# Designing a minibinder against a Variovorax NTF2 family protein

The site on this nuclear transport factor 2 family protein from Variovorax mixes nonpolar and aromatic side chains with polar groups and exposed backbone. A helical minibinder has to cover the greasy parts without stranding the polar ones. All structures here are computed, and changes in binding reflect how a prediction rates each variant's interface, not any measurement.

Target sequence: MPENFEARTERAPDADKAAVIAADDARLAAMCGNDLHALGQLLDDGLSYCHSTGAVEDKSQYLDALRSGRVKYVSMQRDIAHLGRWGACAVMQGTVGVTAEVAGQPYRTRAAFTATWVETHGAWRMAAWQATPSTHA

Starting binder: SEEEEEKERLLREAKRLLSTFARLAMLIYLSKGGEGSEEAIDKLEEFVKMFKEAKKNPSIEKSRELIRMLEEGIEEAEKQ

Here is the predicted structure of the unmutated complex.
């Protein structure tokens, strides 16, 4: 008797994981390229961007903050420690290094993160983000 | 001259403090988001403007005032 549910683990096929990784690569490129249109297509309309204080931004608030130009992402390096997929949901965990400018002043940091991706209409979109900065003041 | 050397020293100190405040403002942004960091980033932009003017027209008095304001801003930001 076939099971009527999917019991996928972090060992899902490489092609499924490659699509999520490619979407996250595109997200990083859009952030560093200040391409908010492309970034908006990679974010789920229900995005929950949770900051370390528990403050949550929705998609429009997050994009508005970036659109202001007050913070500019110069480069980002991401290392994936774990990536699991359960149907149309994927959870990525790792570390990200950021080189940014705020009001023209340089800033560099590294943080551990968890990101949740969902697949809708054949495309992966980030639906949740939480990071723990290593140099939290 | 001693006056020129002091002007350069004060501008270097102001630059170091500006960099410190910028890091704190960015940390506030990362921890609280765009709205939660609005005040800190507004203040940073003001300090950047003041620093650019101090570089353009160096003055011991102006540079000491900027340093004092930056030190106060850093102390306030560190409470967040």
């Amino acid at each position: 008797m076939p099971e009527n549910f999917e019991a996928r683990t972090e060992r899902a096929p490489d092609a499924d994981k490659a699509a999520v990784i490619a979407a996250d690569d595109a997200r990083l490129a859009a952030m560093c390229g200040n391409d908010l249109h492309a970034l908006g297509q990679l974010l789920d309309d229900g995005l929950s961007y949770c900051h370390s204080t528990g403050a949550v931004e929705d998609k429009s608030q997050y994009l508005d903050a970036l659109r202001s130009g007050r913070v500019k992402y110069v480069s980002m390096q991401r290392d994936i420690a774990h990536l699991g997929r359960w149907g149309a949901c994927a959870v990525m965990q790792g570390t990200v290094g950021v080189t940014a400018e705020v009001a023209g002043q340089p800033y560099r940091t590294r943080a551990a993160f968890t990101a949740t991706w969902v697949e809708t209409h054949g495309a992966w979109r980030m639906a949740a983000w939480q990071a723990t900065p290593s140099t939290h003041a | 001259s001693e006056e020129e050397e002091e002007k350069e020293r004060l501008l270097r100190e102001a630059k170091r403090l500006l960099s410190t405040f910028a890091r704190l403002a960015m940390l506030i942004y990362l921890s609280k988001g765009g709205e939660g960091s609005e005040e800190a980033i507004d203040k940073l932009e003001e300090f950047v403007k003041m620093f650019k003017e101090a570089k353009k027209n160096p003055s011991i008095e102006k540079s000491r005032e900027l340093i004092r304001m930056l030190e106060e801003g850093i102390e306030e930001a560190e409470k967040q």

Substitutions are always in the binder, and the contact partners named for them belong to the target.

## 1. Positions 18, 27 and 35

Leucine 18 and leucine 27 both go to tyrosine, and glutamate 35 to histidine. In helix 1, the leucines rest on target Gln105 and Tyr107 respectively, while the loop glutamate grazes Glu57 and Gln61.

Predicted binding is far weaker. The variant cannot be placed reliably, so whether the larger rings crowd the interface is unknown.

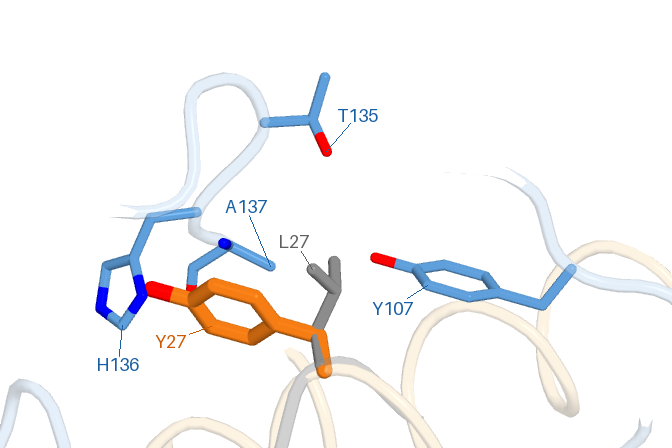
Leucine 27 to tyrosine, overlaid on the earlier pose near target Tyr107, with the old side chain gray, the new one orange and target residues blue. Each close-up shows one of several predicted models, with close polar atoms joined by dashes; a bond that most other predictions lack is treated as absent in the text.

## 2. Positions 27 and 34

Leucine 27, against target Tyr107, changes to glutamine. Glycine 34, whose loop backbone hydrogen-bonds to Glu57, changes to alanine.

The variant comes out ahead in the prediction and becomes the running best. Gln27 still lies on target Tyr107, while Ala34 keeps the hydrogen bond and also meets Ala65. The added methyl plausibly fills a small gap, though either substitution could be responsible.

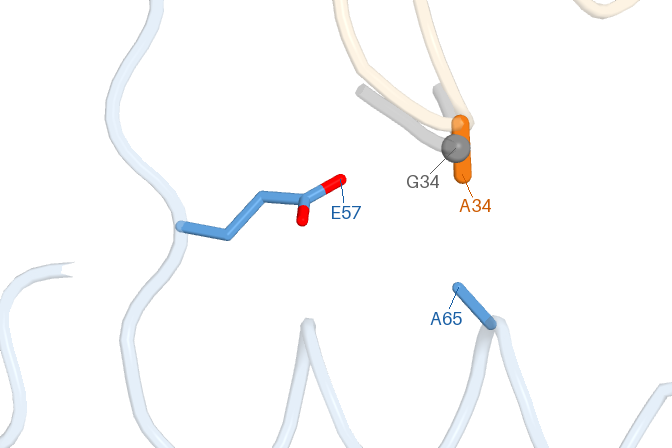
Glycine 34 to alanine, with target Glu57 and Ala65.

## 3. Positions 38 and 48

In helix 2, glutamate 38 to tryptophan replaces a residue that brushes target Arg70, and valine 48 to asparagine replaces one resting on Gln105.

The modelled interaction gets weaker. Trp38 reaches target Ala65 and Arg70, and Asn48 hydrogen-bonds to Gln105. However, binder Tyr29 and Leu30 shift toward target His51, leaving Val71 and Tyr107 respectively, which may outweigh the gains.

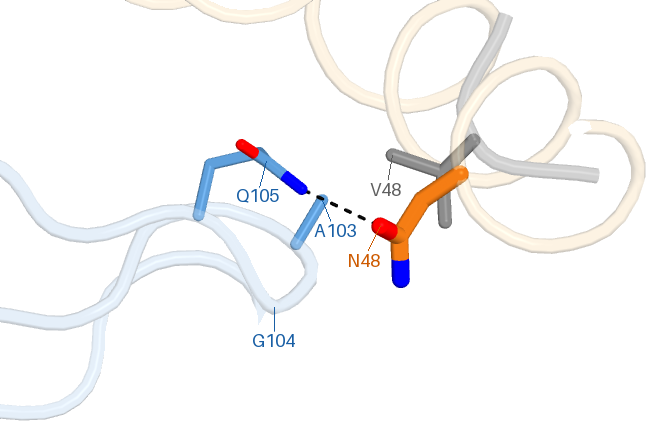
Valine 48 to asparagine, with target Ala103, Gly104 and Gln105.

## 4. Positions 29, 30 and 41

Tyrosine 29 goes to alanine, leucine 30 to lysine and isoleucine 41 to methionine. The old side chains contact target Val71, Tyr107, and Arg70 with Val102, respectively.

This is expected to be a much weaker binder, and no dependable pose emerges. Removing a ring and putting charge on a nonpolar face could both be costly.

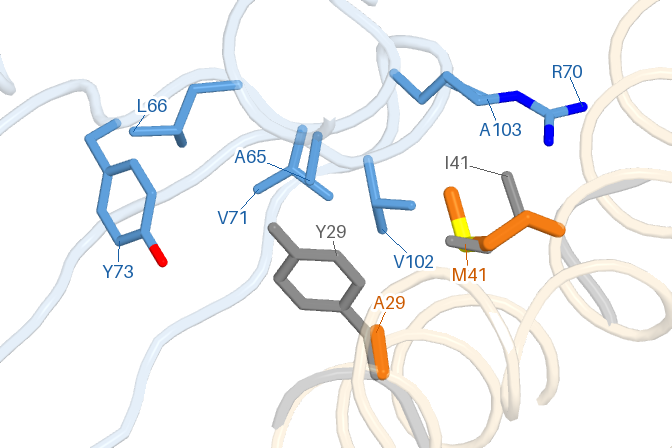
Tyrosine 29 to alanine and isoleucine 41 to methionine, overlaid on the earlier pose near target Arg70, Val71 and Val102.

## 5. Positions 26 and 45

Methionine 26, nestled among target Val71, Val102 and Tyr107, changes to tyrosine. Glutamate 45, salt-bridged to Arg70, changes to glutamine.

The variant falls far behind in the prediction, with its placement uncertain. A rigid ring may not fit where flexible methionine does, and neutral glutamine cannot form a salt bridge.

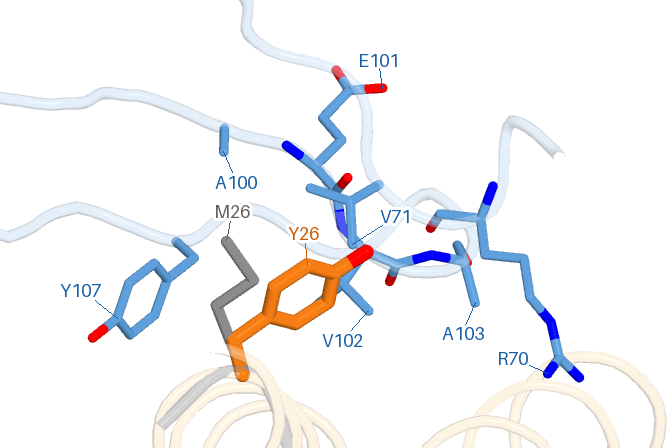
Methionine 26 to tyrosine, overlaid on the earlier pose near target Val71, Val102 and Tyr107.

## 6. Position 22

Alanine 22 to valine enlarges a helix 1 side chain that sits against target Gln105.

Predicted binding is stronger, making this the running best. Val22 keeps the same partner, although binder Leu18 loses its contact there. The gain belongs to this substitution alone, probably because valine fills the space more snugly.

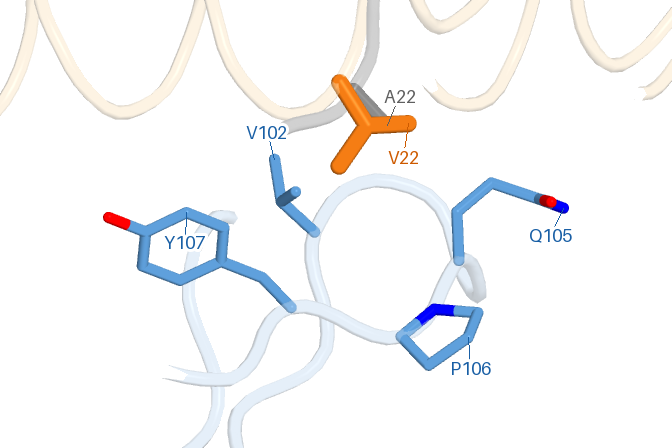
Alanine 22 to valine, with target Val102, Gln105, Pro106 and Tyr107.

## 7. Positions 42 and 45

Aspartate 42 goes to asparagine and glutamate 45 to lysine. Both acids form salt bridges with target Arg70.

The modelled interaction gets much weaker. Asn42 has no lasting partner, Lys45 only skims target Ala103, and binder Ile41 slips off target Val102. Losing both charge pairs is the likely cause.

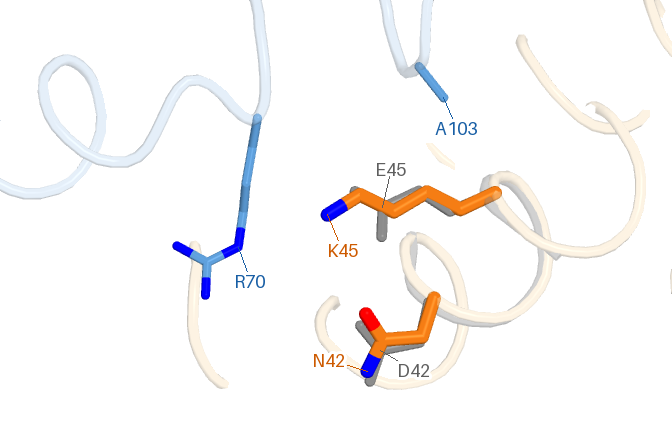
Aspartate 42 to asparagine and glutamate 45 to lysine, with target Arg70 and Ala103.

## 8. Positions 2, 34 and 50

Glutamate 2 changes to proline, alanine 34 to glycine and methionine 50 to lysine. Only the alanine touches the target, at Ala65.

This variant comes out behind in the prediction. Gly34 hydrogen-bonds to target Glu57 through its backbone but loses Ala65, and the other two remain off the interface. This fits a useful methyl at position 34, though changes to the binder's own helices could also matter.

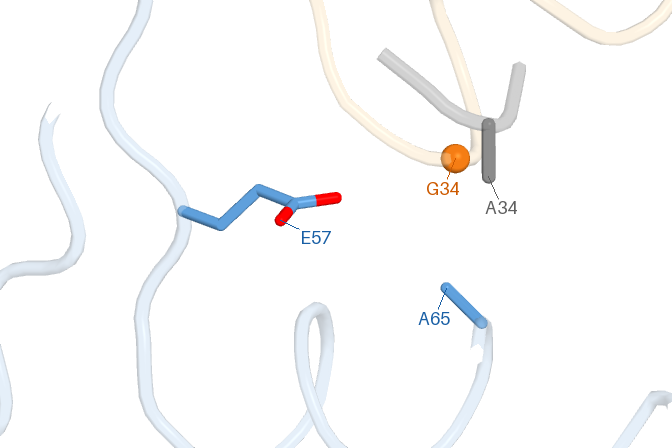
Alanine 34 to glycine, with target Glu57 and Ala65.

## 9. Positions 34 and 48

Alanine 34, against target Ala65, goes to isoleucine, and valine 48, against Gln105, to phenylalanine.

Predicted binding is far weaker, and the complex has no trustworthy arrangement. One or both positions may lack room for the extra bulk.

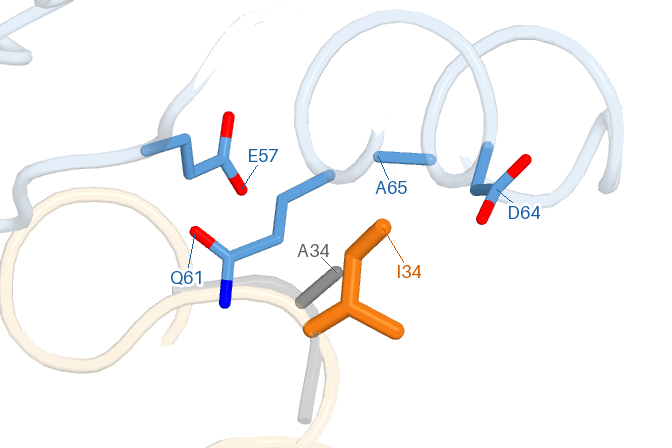
Alanine 34 to isoleucine, overlaid on the earlier pose near target Glu57 and Ala65.

## 10. Positions 30 and 32

Leucine 30 changes to threonine and lysine 32 to leucine. In the running best, the leucine leans on target His51 and its backbone hydrogen-bonds to Thr53, Gly54 and Ala55, while the lysine grazes Ala55.

The variant is expected to be a weaker binder. Leu32 meets target Thr53, but Thr30 makes only a backbone hydrogen bond to His51. Threonine may be too small and polar for this spot.

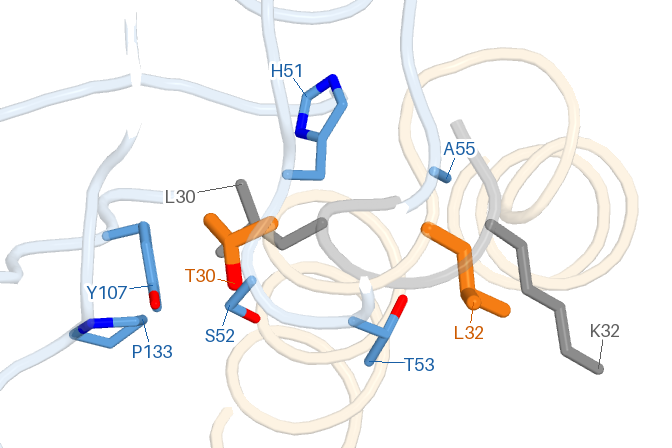
Leucine 30 to threonine and lysine 32 to leucine, with target His51, Thr53 and Ala55.

## 11. Positions 23 and 29

Arginine 23, lying along target Tyr107, goes to valine. Tyrosine 29, covering Val71, goes to threonine.

The modelled interaction gets much weaker, and the binder's position is unresolved. Both replacements are short and β-branched, so they may fail to reach their partners or may unsettle helix 1.

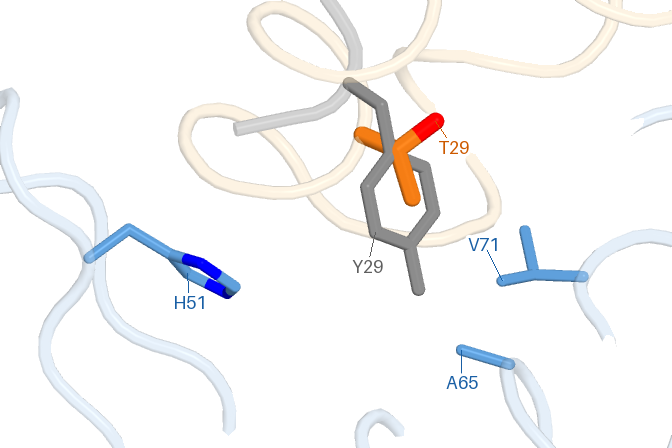
Tyrosine 29 to threonine, with target His51, Ala65 and Val71.

## 12. Positions 24, 30 and 59

Leucine 24 changes to alanine, leucine 30 to phenylalanine and serine 59 to aspartate. Only Leu30 engages the target, at His51 and, through its backbone, Thr53 to Ala55.

Predicted binding is stronger, and all three substitutions enter the running best. Phe30 settles among target Tyr73, Val98, Ala100, Tyr107 and Thr109, while Ala24 and Asp59 stay off the interface. Smaller contacts shift elsewhere. A ring filling this largely nonpolar pocket is the likeliest explanation, though it is not tested alone.

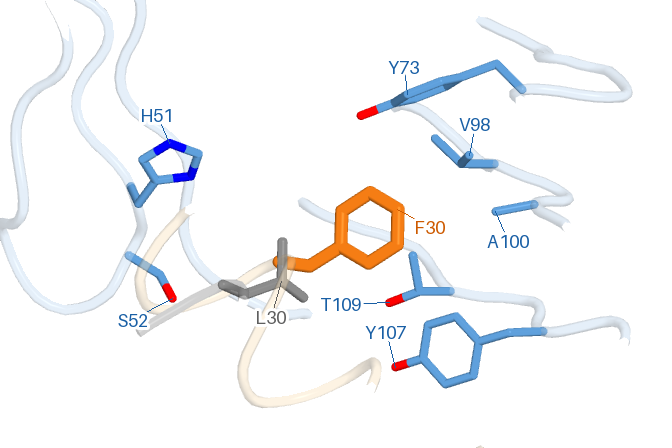
Leucine 30 to phenylalanine, with target Tyr73, Val98, Ala100, Tyr107 and Thr109.

## 13. Position 44

Leucine 44 to tyrosine alters a helix 2 residue in contact with target Val102.

The variant lands far behind in the prediction. The binder adopts a different pose, with Tyr44 against target Ala22 and Asp25 and hydrogen-bonded to the latter. Tyrosine probably fits the original position poorly.

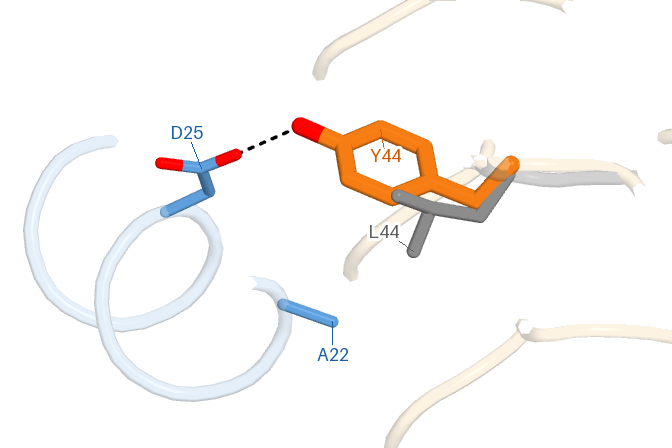
Leucine 44 to tyrosine, with the old binder overlaid on the new pose beside target Ala22 and Asp25.

## 14. Positions 32, 35 and 38

Lysine 32 goes to glutamine, glutamate 35 to lysine and glutamate 38 to asparagine. Lys32 rests on target Thr53, Glu35 has no regular partner, and Glu38 brushes Arg70.

Predicted binding is weaker. Gln32 only skims target His51, Thr53 and Ala55, while Lys35 grazes Glu57 and Asn38 grazes Arg70. The looser contact with Thr53 may contribute.

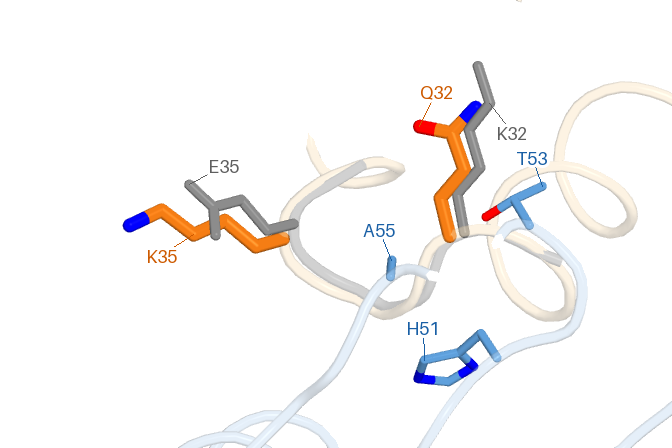
Lysine 32 to glutamine and glutamate 35 to lysine, with target His51, Thr53 and Ala55.

## 15. Positions 15, 33 and 44

Lysine 15 changes to leucine, glycine 33 to proline and leucine 44 to glutamine. The lysine hydrogen-bonds to target Gln105, the glycine just reaches His51 and Glu57, and the leucine sits on Val102.

A much weaker binder is expected, with no reliable placement. The lost hydrogen bond, a constrained loop and a polar group facing valine are all possible causes.

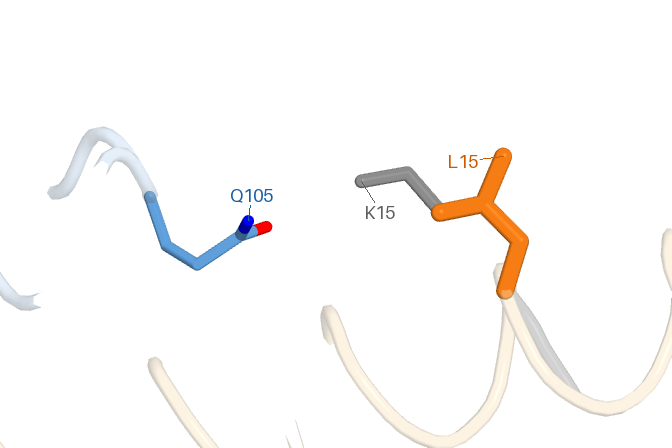
Lysine 15 to leucine, overlaid on the earlier pose near target Gln105.

## 16. Positions 32 and 38

Lysine 32, on target Thr53, goes to glutamine, and glutamate 38, at the fringe of Arg70, to asparagine.

The modelled interaction is essentially unchanged, and the running best stands. Both contacts persist, suggesting that neither depends on charge.

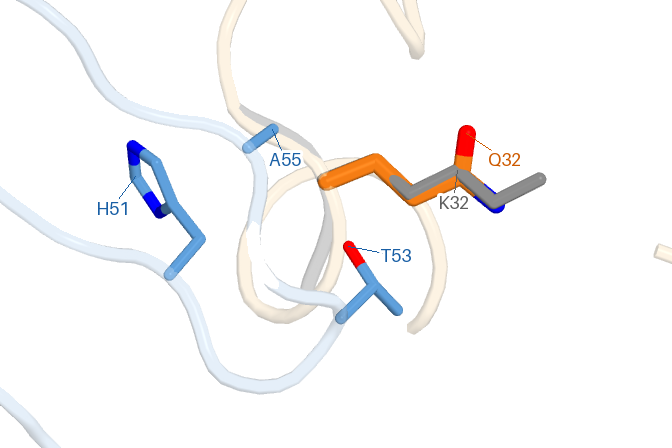
Lysine 32 to glutamine, with target His51, Thr53 and Ala55.

## 17. Position 35

Glutamate 35 to lysine reverses the charge of a loop residue with no regular target partner.

The variant comes out about level in the prediction and is not kept. Lys35 also stays clear of the target. The setback in variant 14 therefore seems to need the substitutions in combination, for reasons the contacts leave unclear.

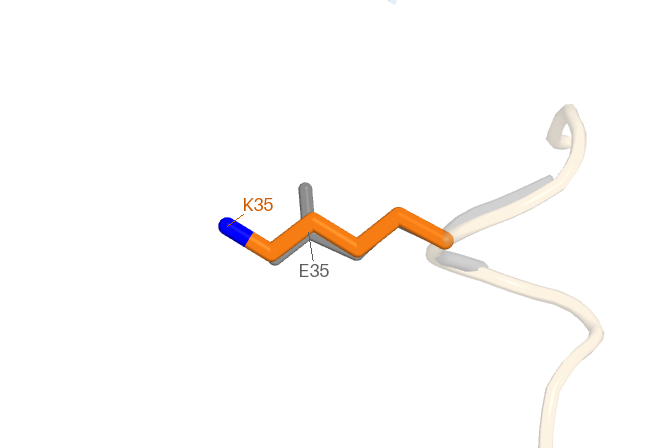
Glutamate 35 to lysine, with no target residue near enough to draw.

## What this target wants

The overall best is variant 12, which carries Val22, Ala24, Gln27, Phe30, Ala34 and Asp59. Its predicted binding is far stronger than the starting design's, with a confidently modelled interface.

Final binder: SEEEEEKERLLREAKRLLSTFVRAAMQIYFSKGAEGSEEAIDKLEEFVKMFKEAKKNPDIEKSRELIRMLEEGIEEAEKQ

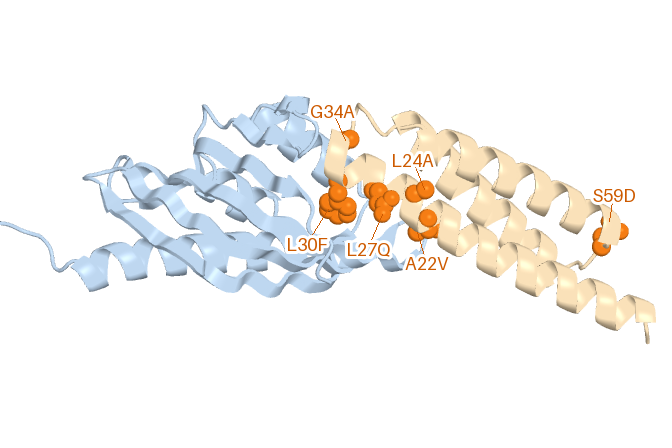
The final complex, with the target pale blue, the binder pale orange and side chains that differ from the start as orange spheres.

The predictions favor a helix 1 that presents Phe30 to the pocket around target Tyr73, Val98 and Tyr107, and Val22 to Gln105. They favor keeping binder Met26, Arg23 and Tyr29 over the target's Val71 and Tyr107 surface, with alanine at loop position 34. On helix 2, they favor acids at 42 and 45 facing target Arg70, and moderately sized aliphatic side chains at 44 and 48. Binder positions 32, 35 and 38 tolerate some polar exchanges, though not all at once.

The clearest things to avoid are tyrosine at 44 and losing both acids. Added bulk at 26, 34 or 48, short side chains at 23 or 29, and polar ones at 30 or 44 also look unfavorable, although each appears only alongside other substitutions.